Student: The target is small ubiquitin-related modifier: MNNTSQRFQISSTASRIDTYHEKQEGVKTENNDHINLKVAGQDGSVVQFKIKRHTPLSKLMKAYCERQGLTIRQIRFRFDGQPINETDTPAQLEMEDEDTIDVFQQQTGGLY
The starting nanobody is: EVQLVESGGGLVQAGGSLRLSCVASGIISDDTLLAWYRQPPGNERDWVATIFEGTPYYADSVKGRFTVSRDNAKNTLYLQMNSLEPEDTATYYCWDDDRDIWGQGTLVTVSS

Backbone model:
């Protein structure tokens, strides 16, 4: 599918998916739990996403970028002050319903 | 494997409406991103709308005019397009993020 997909460096970021370390909780095989997460931009905007606790946050970040007309390289996502990695899930970061993800634009210098 | 087939495109006058369908040949999970993209003649493919875990998201250029929806019982994604403008002329594609697959596209031409 490579030649016809042209927008996602992030969707092909299979980087370190082998960091699979979820043996501890074998109970979460059927994920019915959704949480609502808020994504807050520096402009005061808030977009809510409903997401299952085991869904990779990269999907939420991609959906946000689609909506805002941005690429993942143009912005950074943080939870509780810490960067969110592409393979993190809400469960791994211990997110709860109505938690907030903060978005920071990677400003590319001003005009000269 | 799963395949996506779009239909519903055609020639329509400005101000008119069309409803596009994208039928999947297999089950698509609720946590995937299902999206409509469009490629205007001679231009790159642009994002139009996404449905993610039951919630729709839209490009600014189509807000208020287009509605994306999903019928899980029929494995079908819809795009209702109202108040069409000549700038909406494009081949419209359905996309499944998890499998990184696209449909064949359906051509929409909006005239005068």
């Amino acid at each position: 599918m490579n030649n016809t997909s042209q927008r996602f460096q992030i969707s092909s970021t299979a980087s370190r998916i082998d960091t699979y370390h979820e043996k501890q909780e074998g109970v979460k095989t059927e994920n019915n739990d959704h949480i609502n997460l808020k994504v807050a931009g520096q402009d005061g905007s808030v977009v809510q996403f409903k997401i299952k606790r085991h869904t990779p946050l990269s999907k939420l970040m991609k959906a946000y970028c689609e909506r805002q007309g941005l690429t993942i390289r143009q912005i950074r996502f943080r939870f509780d002050g810490q960067p969110i990695n592409e393979t993190d899930t809400p469960a791994q970061l211990e997110m709860e319903d109505e938690d907030t993800i903060d978005v920071f634009q990677q400003q590319t210098g001003g005009l000269y | 494997e799963v395949q996506l087939v779009e239909s519903g495109g055609g020639l329509v006058q400005a101000g008119g409406s069309l409803r596009l369908s994208c039928v999947a040949s297999g089950i698509i999970s609720d946590d995937t991103l299902l999206a409509w993209y469009r490629q205007p003649p001679g231009n790159e493919r642009d994002w139009v709308a996404t449905i993610f875990e039951g919630t729709p998201y839209y490009a600014d250029s189509v807000k208020g005019r287009f509605t994306v929806s999903r019928d899980n019982a029929k494995n079908t994604l819809y795009l209702q397009m109202n108040s069409l403008e000549p700038e909406d002329t494009a081949t419209y594609y359905c996309w499944d993020d998890d499998r990184d697959i696209w449909g064949q596209g359906t051509l929409v031409t909006v005239s005068s």
All structures and binding outcomes here are predictions, with no measurements behind them.

How does T32N+E53Q change affinity for the target?

Tutor: It probably raises it greatly, and this variant becomes the parent sequence. In CDR1, Asn32 loses threonine's faint contact with target Lys59. In CDR2, Gln53 keeps a hydrogen bond to the target's Lys52 backbone and bonds to target Thr55 instead of His34. The binder shifts: its Asp31 gains a salt bridge to Lys52, while its Tyr37 and Trp47 lose hydrogen bonds to target Glu66. Neither change can be credited alone.

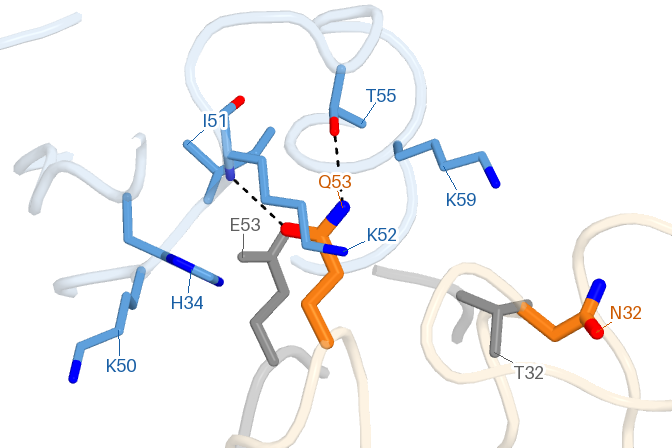
T32N+E53Q near target His34, Lys52, Thr55 and Lys59, with old side chains gray, new ones orange and target residues blue. Each close-up shows one of several predicted models, with close polar atoms joined by dashes; the text counts only contacts that most of the models share.

Student: Is binding increased, decreased or unchanged by D31Y+F52E?

Tutor: Sharply decreased, in the prediction. Binder Asp31 pairs with target Lys52, and Phe52 rests against target Ile51 and Lys59. With both replaced, no reliable binding arrangement emerges, plausibly because a charge pair and a hydrophobic contact disappear together.

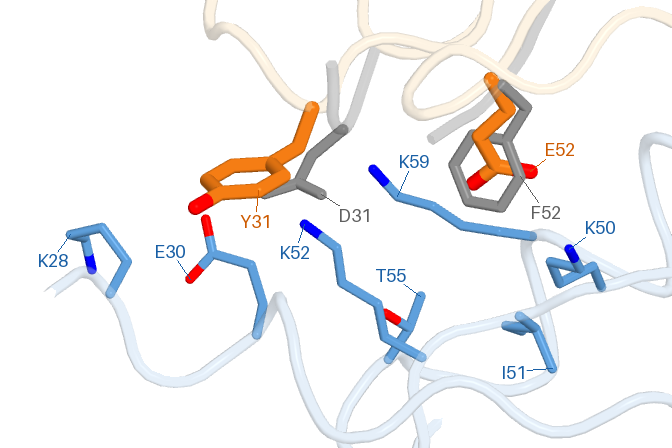
D31Y+F52E on the parent's pose, near target Ile51, Lys52 and Lys59.

Student: Does T50R+Y57Q bring stronger binding than the parent sequence?

Tutor: No, predicted binding weakens greatly. In CDR2, Thr50 hydrogen-bonds to target Glu66, while Tyr57 meets the target's Phe49 and Lys50 backbone. The variant cannot be placed confidently. Arginine may be too bulky despite complementing the glutamate, but either change could be responsible.

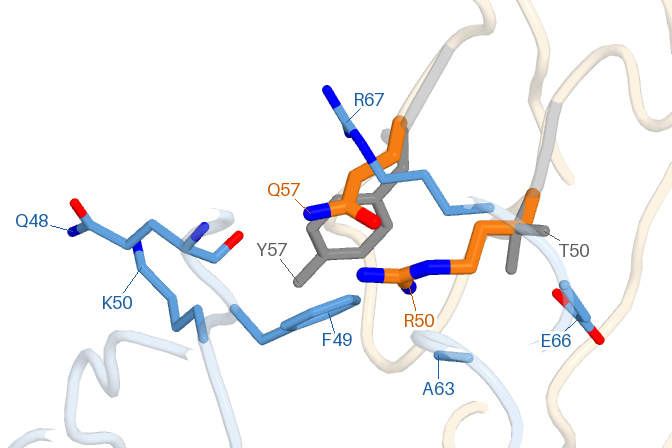
T50R+Y57Q on the parent's pose, near target Phe49, Lys50 and Glu66.

Student: Comment on whether G54L+Y57L favours binding.

Tutor: It favours predicted binding, and both changes are kept. Gly54 has no lasting contact, whereas Leu54 lies against target His34 and Lys50 and forms a backbone hydrogen bond with the latter. Leu57 gives up tyrosine's hydrogen bond but touches target Ala63 and Arg67 as well as Phe49. Binder Tyr37 also regains its bond to Glu66. Broader nonpolar packing may explain the joint gain.

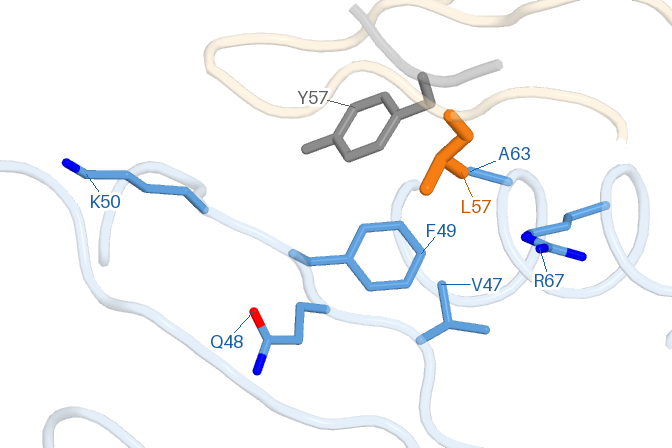
Y57L beside target Phe49, Lys50, Ala63 and Arg67.

Student: What does Q53E+L57Y do to affinity?

Tutor: It probably lowers it greatly. Restoring these starting residues puts a charge where Gln53 hydrogen-bonds and a large ring where Leu57 packs, and no convincing complex results. Both were accommodated in the starting design, so their effect may depend on the surrounding sequence.

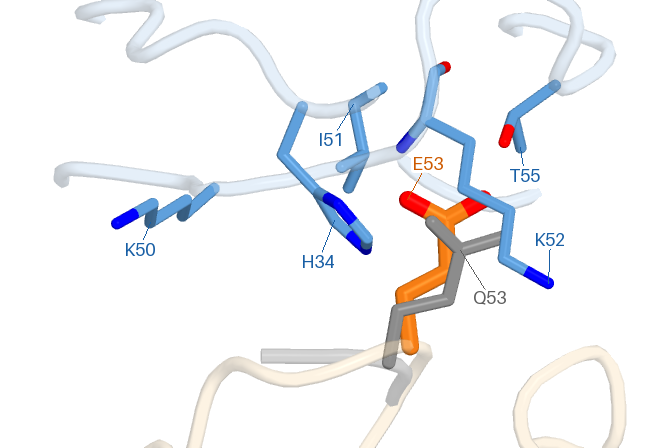
Q53E on the parent's pose, near target Ile51, Lys52 and Thr55.

Student: How would you classify D98F?

Tutor: As a large decrease in computed binding. Asp98 in CDR3 forms a salt bridge with target Lys59, which phenylalanine cannot do. The variant has no dependable pose, suggesting that this lysine needs a polar partner.

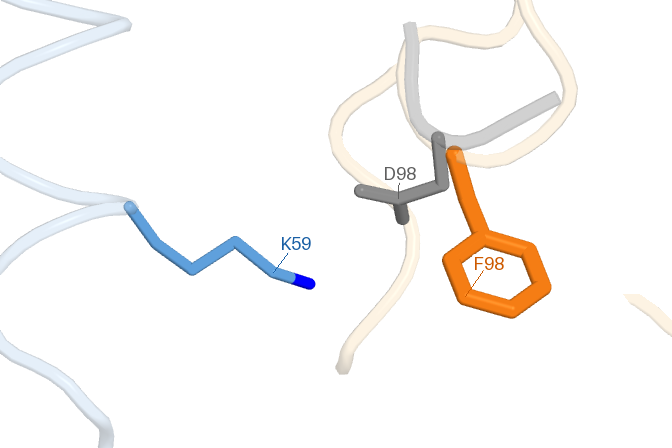
D98F on the parent's pose, beside target Lys59.

Student: Does L54E+T55F strengthen binding?

Tutor: No, binding is expected to be much weaker. Binder Leu54 covers target His34 and Lys50, while binder Thr55 touches target Phe49 and bonds to the Lys50 backbone. The variant's placement is uncertain; added charge, added bulk or both may disrupt CDR2's close fit along this strand.

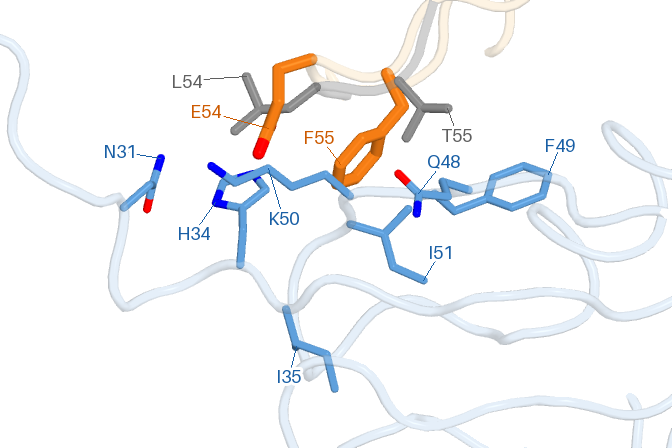
L54E+T55F on the parent's pose, near target His34, Phe49 and Lys50.

Student: Does D100K favour or disfavour binding?

Tutor: It favours modelled binding and joins the parent sequence. Asp100 in CDR3 has no persistent target contact. Lys100 sits near target Lys62, a like charge, and binder Asp97 loses its packing against that residue. These contacts do not explain the gain.

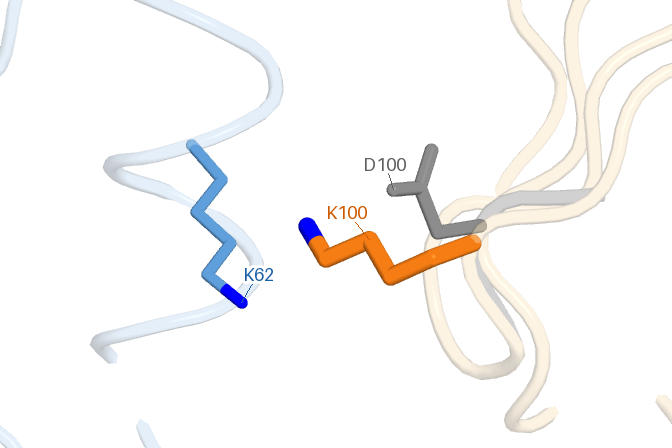
D100K near target Lys62.

Student: How does P56T+L57Y affect affinity?

Tutor: It probably lowers it a great deal. Pro56 in CDR2 has no stable target contact, but Leu57 nestles among target Phe49, Ala63 and Arg67. No trustworthy pose remains, and tyrosine's bulk is the likelier cause, though this pair alone cannot establish that.

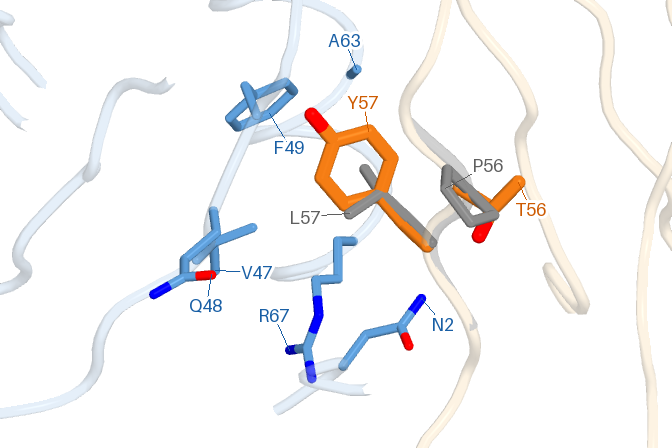
P56T+L57Y on the parent's pose, near target Phe49, Ala63 and Arg67.

Student: Classify the effect of D30Y+L57I.

Tutor: Predicted binding is greatly decreased. Asp30 in CDR1 only grazes target Lys52, whereas Leu57 is well packed. The variant finds no clear binding position. Isoleucine branches closer to the backbone and may fit poorly, but the new tyrosine could also be responsible.

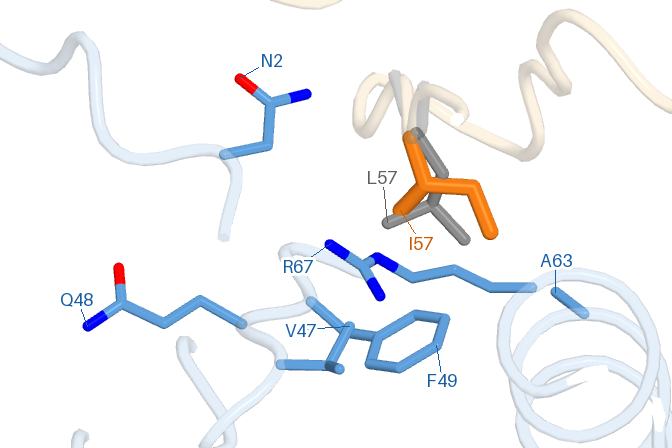
L57I on the parent's pose, near target Phe49, Ala63 and Arg67.

Student: Does P56T alone bind more strongly than the parent sequence?

Tutor: Yes, stronger binding is predicted, and the change is carried forward. Neither proline nor threonine steadily touches the target, so contacts offer no explanation. The result does point to L57Y as the harmful half of P56T+L57Y.

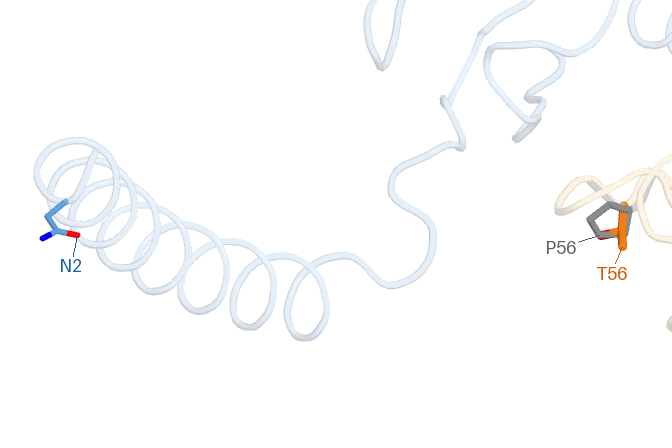
P56T with target Asn2.

Student: Comment on L57V+Y58A: favourable or unfavourable?

Tutor: Strongly unfavourable for predicted binding. Val57 keeps leucine's contact with target Arg67 but loses Phe49 and Ala63. Binder position 58 only brushes Arg67, as tyrosine or alanine. Valine may be too short, although its effect is not isolated.

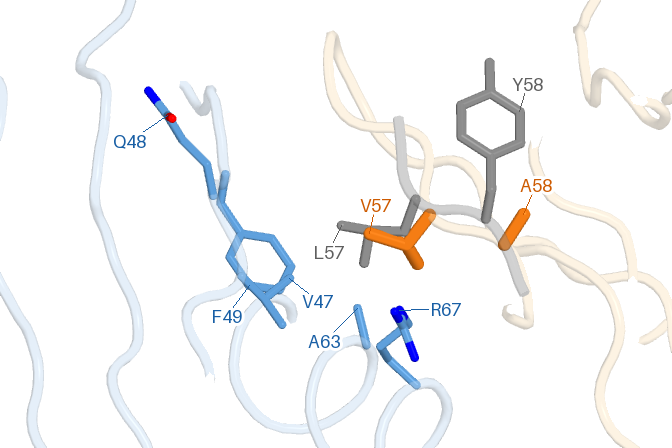
L57V+Y58A near target Phe49, Ala63 and Arg67.

Student: How does Q53W change affinity?

Tutor: It probably lowers it sharply. Trp53 still contacts target Ile51, Lys52 and Thr55, but lacks glutamine's hydrogen bond to the Lys52 backbone. Binder Asp31 also loses its salt bridge. Extra packing by binder Phe52 apparently cannot compensate.

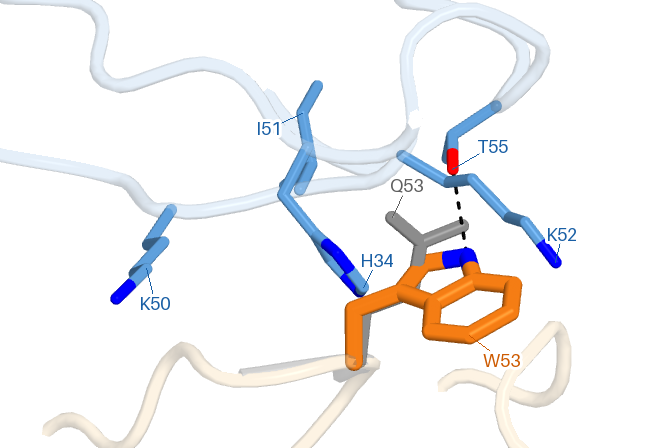
Q53W near target Ile51, Lys52 and Thr55, with the parent overlaid on the variant's pose.

Student: Is binding increased, decreased or unchanged with Q53F?

Tutor: Decreased, by the prediction. Phe53 lies against target His34, Ile51 and Lys52, but glutamine's hydrogen bonds are gone, as is the binder's Asp31 salt bridge. Again, a ring seems a poor trade for these polar contacts.

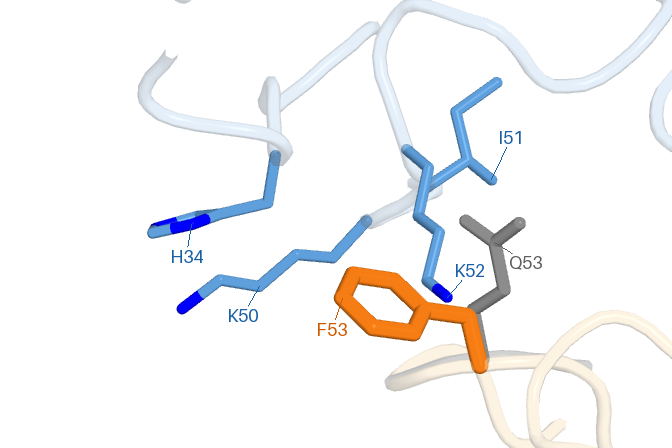
Q53F near target His34, Ile51 and Lys52, with the parent overlaid on the variant's pose.

Student: Does L54I+Y58R bring stronger binding?

Tutor: No, computed binding is far weaker. Ile54 still touches target His34 and Lys50 but loses leucine's backbone hydrogen bond. Arg58 gains a bond through its backbone to target Arg67, while adding positive charge near it. Either the lost bond or that charge could matter.

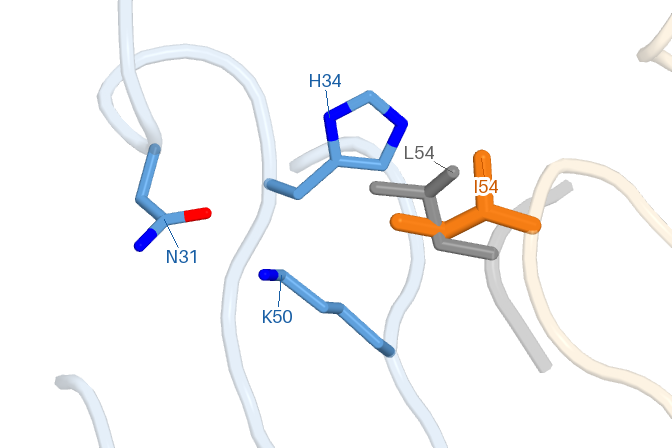
L54I beside target Asn31, His34 and Lys50.

Student: Does D98N favour or disfavour binding?

Tutor: Neither: predicted binding is about the same, so Asp98 stays. Asn98 replaces the salt bridge to target Lys59 with a hydrogen bond, and binder Asp31 loses its backbone bond to that lysine. Taken with D98F, this suggests that polar contact matters more here than a full charge.

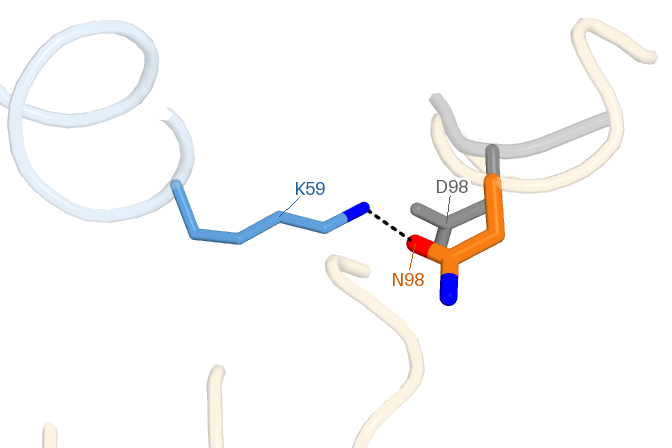
D98N beside target Lys59.

Student: How does Q53E alone change affinity?

Tutor: It probably lowers it. Glu53 keeps glutamine's hydrogen bonds to the target's Lys52 backbone and Thr55, so the contacts do not explain the drop. One possibility is the cost of partly burying a charge.

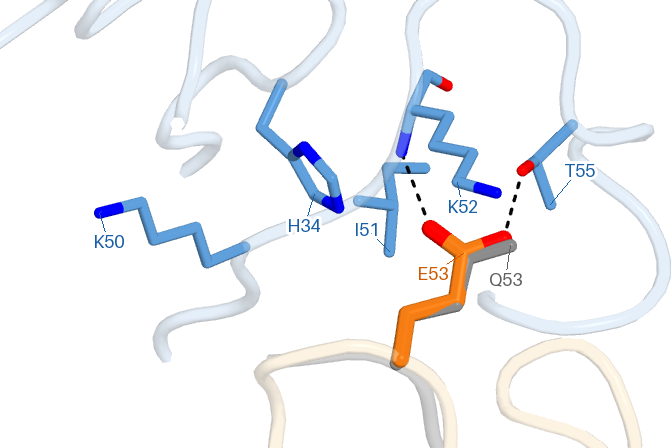
Q53E near target Ile51, Lys52 and Thr55.

Student: Which design is best overall?

Tutor: The one carrying T32N+E53Q+G54L+P56T+Y57L+D100K, predicted to bind far better than the start and with a confidently modelled interface: EVQLVESGGGLVQAGGSLRLSCVASGIISDDNLLAWYRQPPGNERDWVATIFQLTTLYADSVKGRFTVSRDNAKNTLYLQMNSLEPEDTATYYCWDDDRKIWGQGTLVTVSS

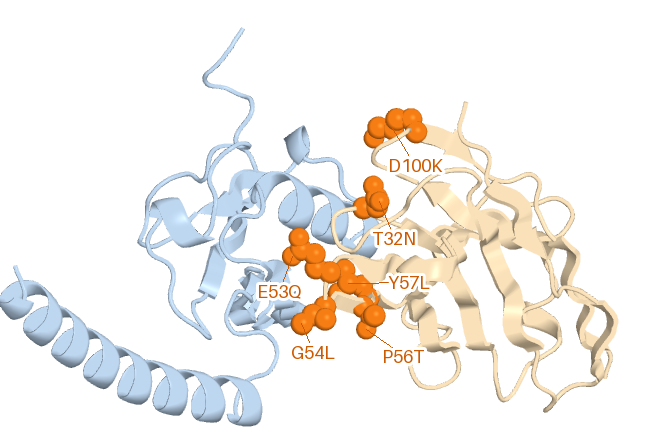
The final complex, with the target pale blue, the binder pale orange and changed side chains as orange spheres.

Student: What does this target want from a binder?

Tutor: The predictions favour a CDR2 fitted along the target strand from Phe49 to Lys52. On the binder, that means aromatic Phe52 for packing, neutral Gln53 for hydrogen bonding, Leu54 and Thr55 pairing with the target's Lys50 backbone, and Leu57 spanning target Phe49, Ala63 and Arg67.

Around this core, they favour binder Asp31, Asp60, Asp97 and Asp98 facing target Lys52, Arg67, Lys62 and Lys59 respectively, though asparagine also serves at 98. Binder Tyr37 and Thr50 offer hydroxyls to target Glu66, against which binder Trp47 packs. Binder Thr56 and Lys100 help for unclear reasons.

They argue against aromatic or acidic residues at 53, phenylalanine at 98 and a return to tyrosine at 57. Other replacements for either leucine, even isoleucine, look risky too, although that evidence comes only from paired changes.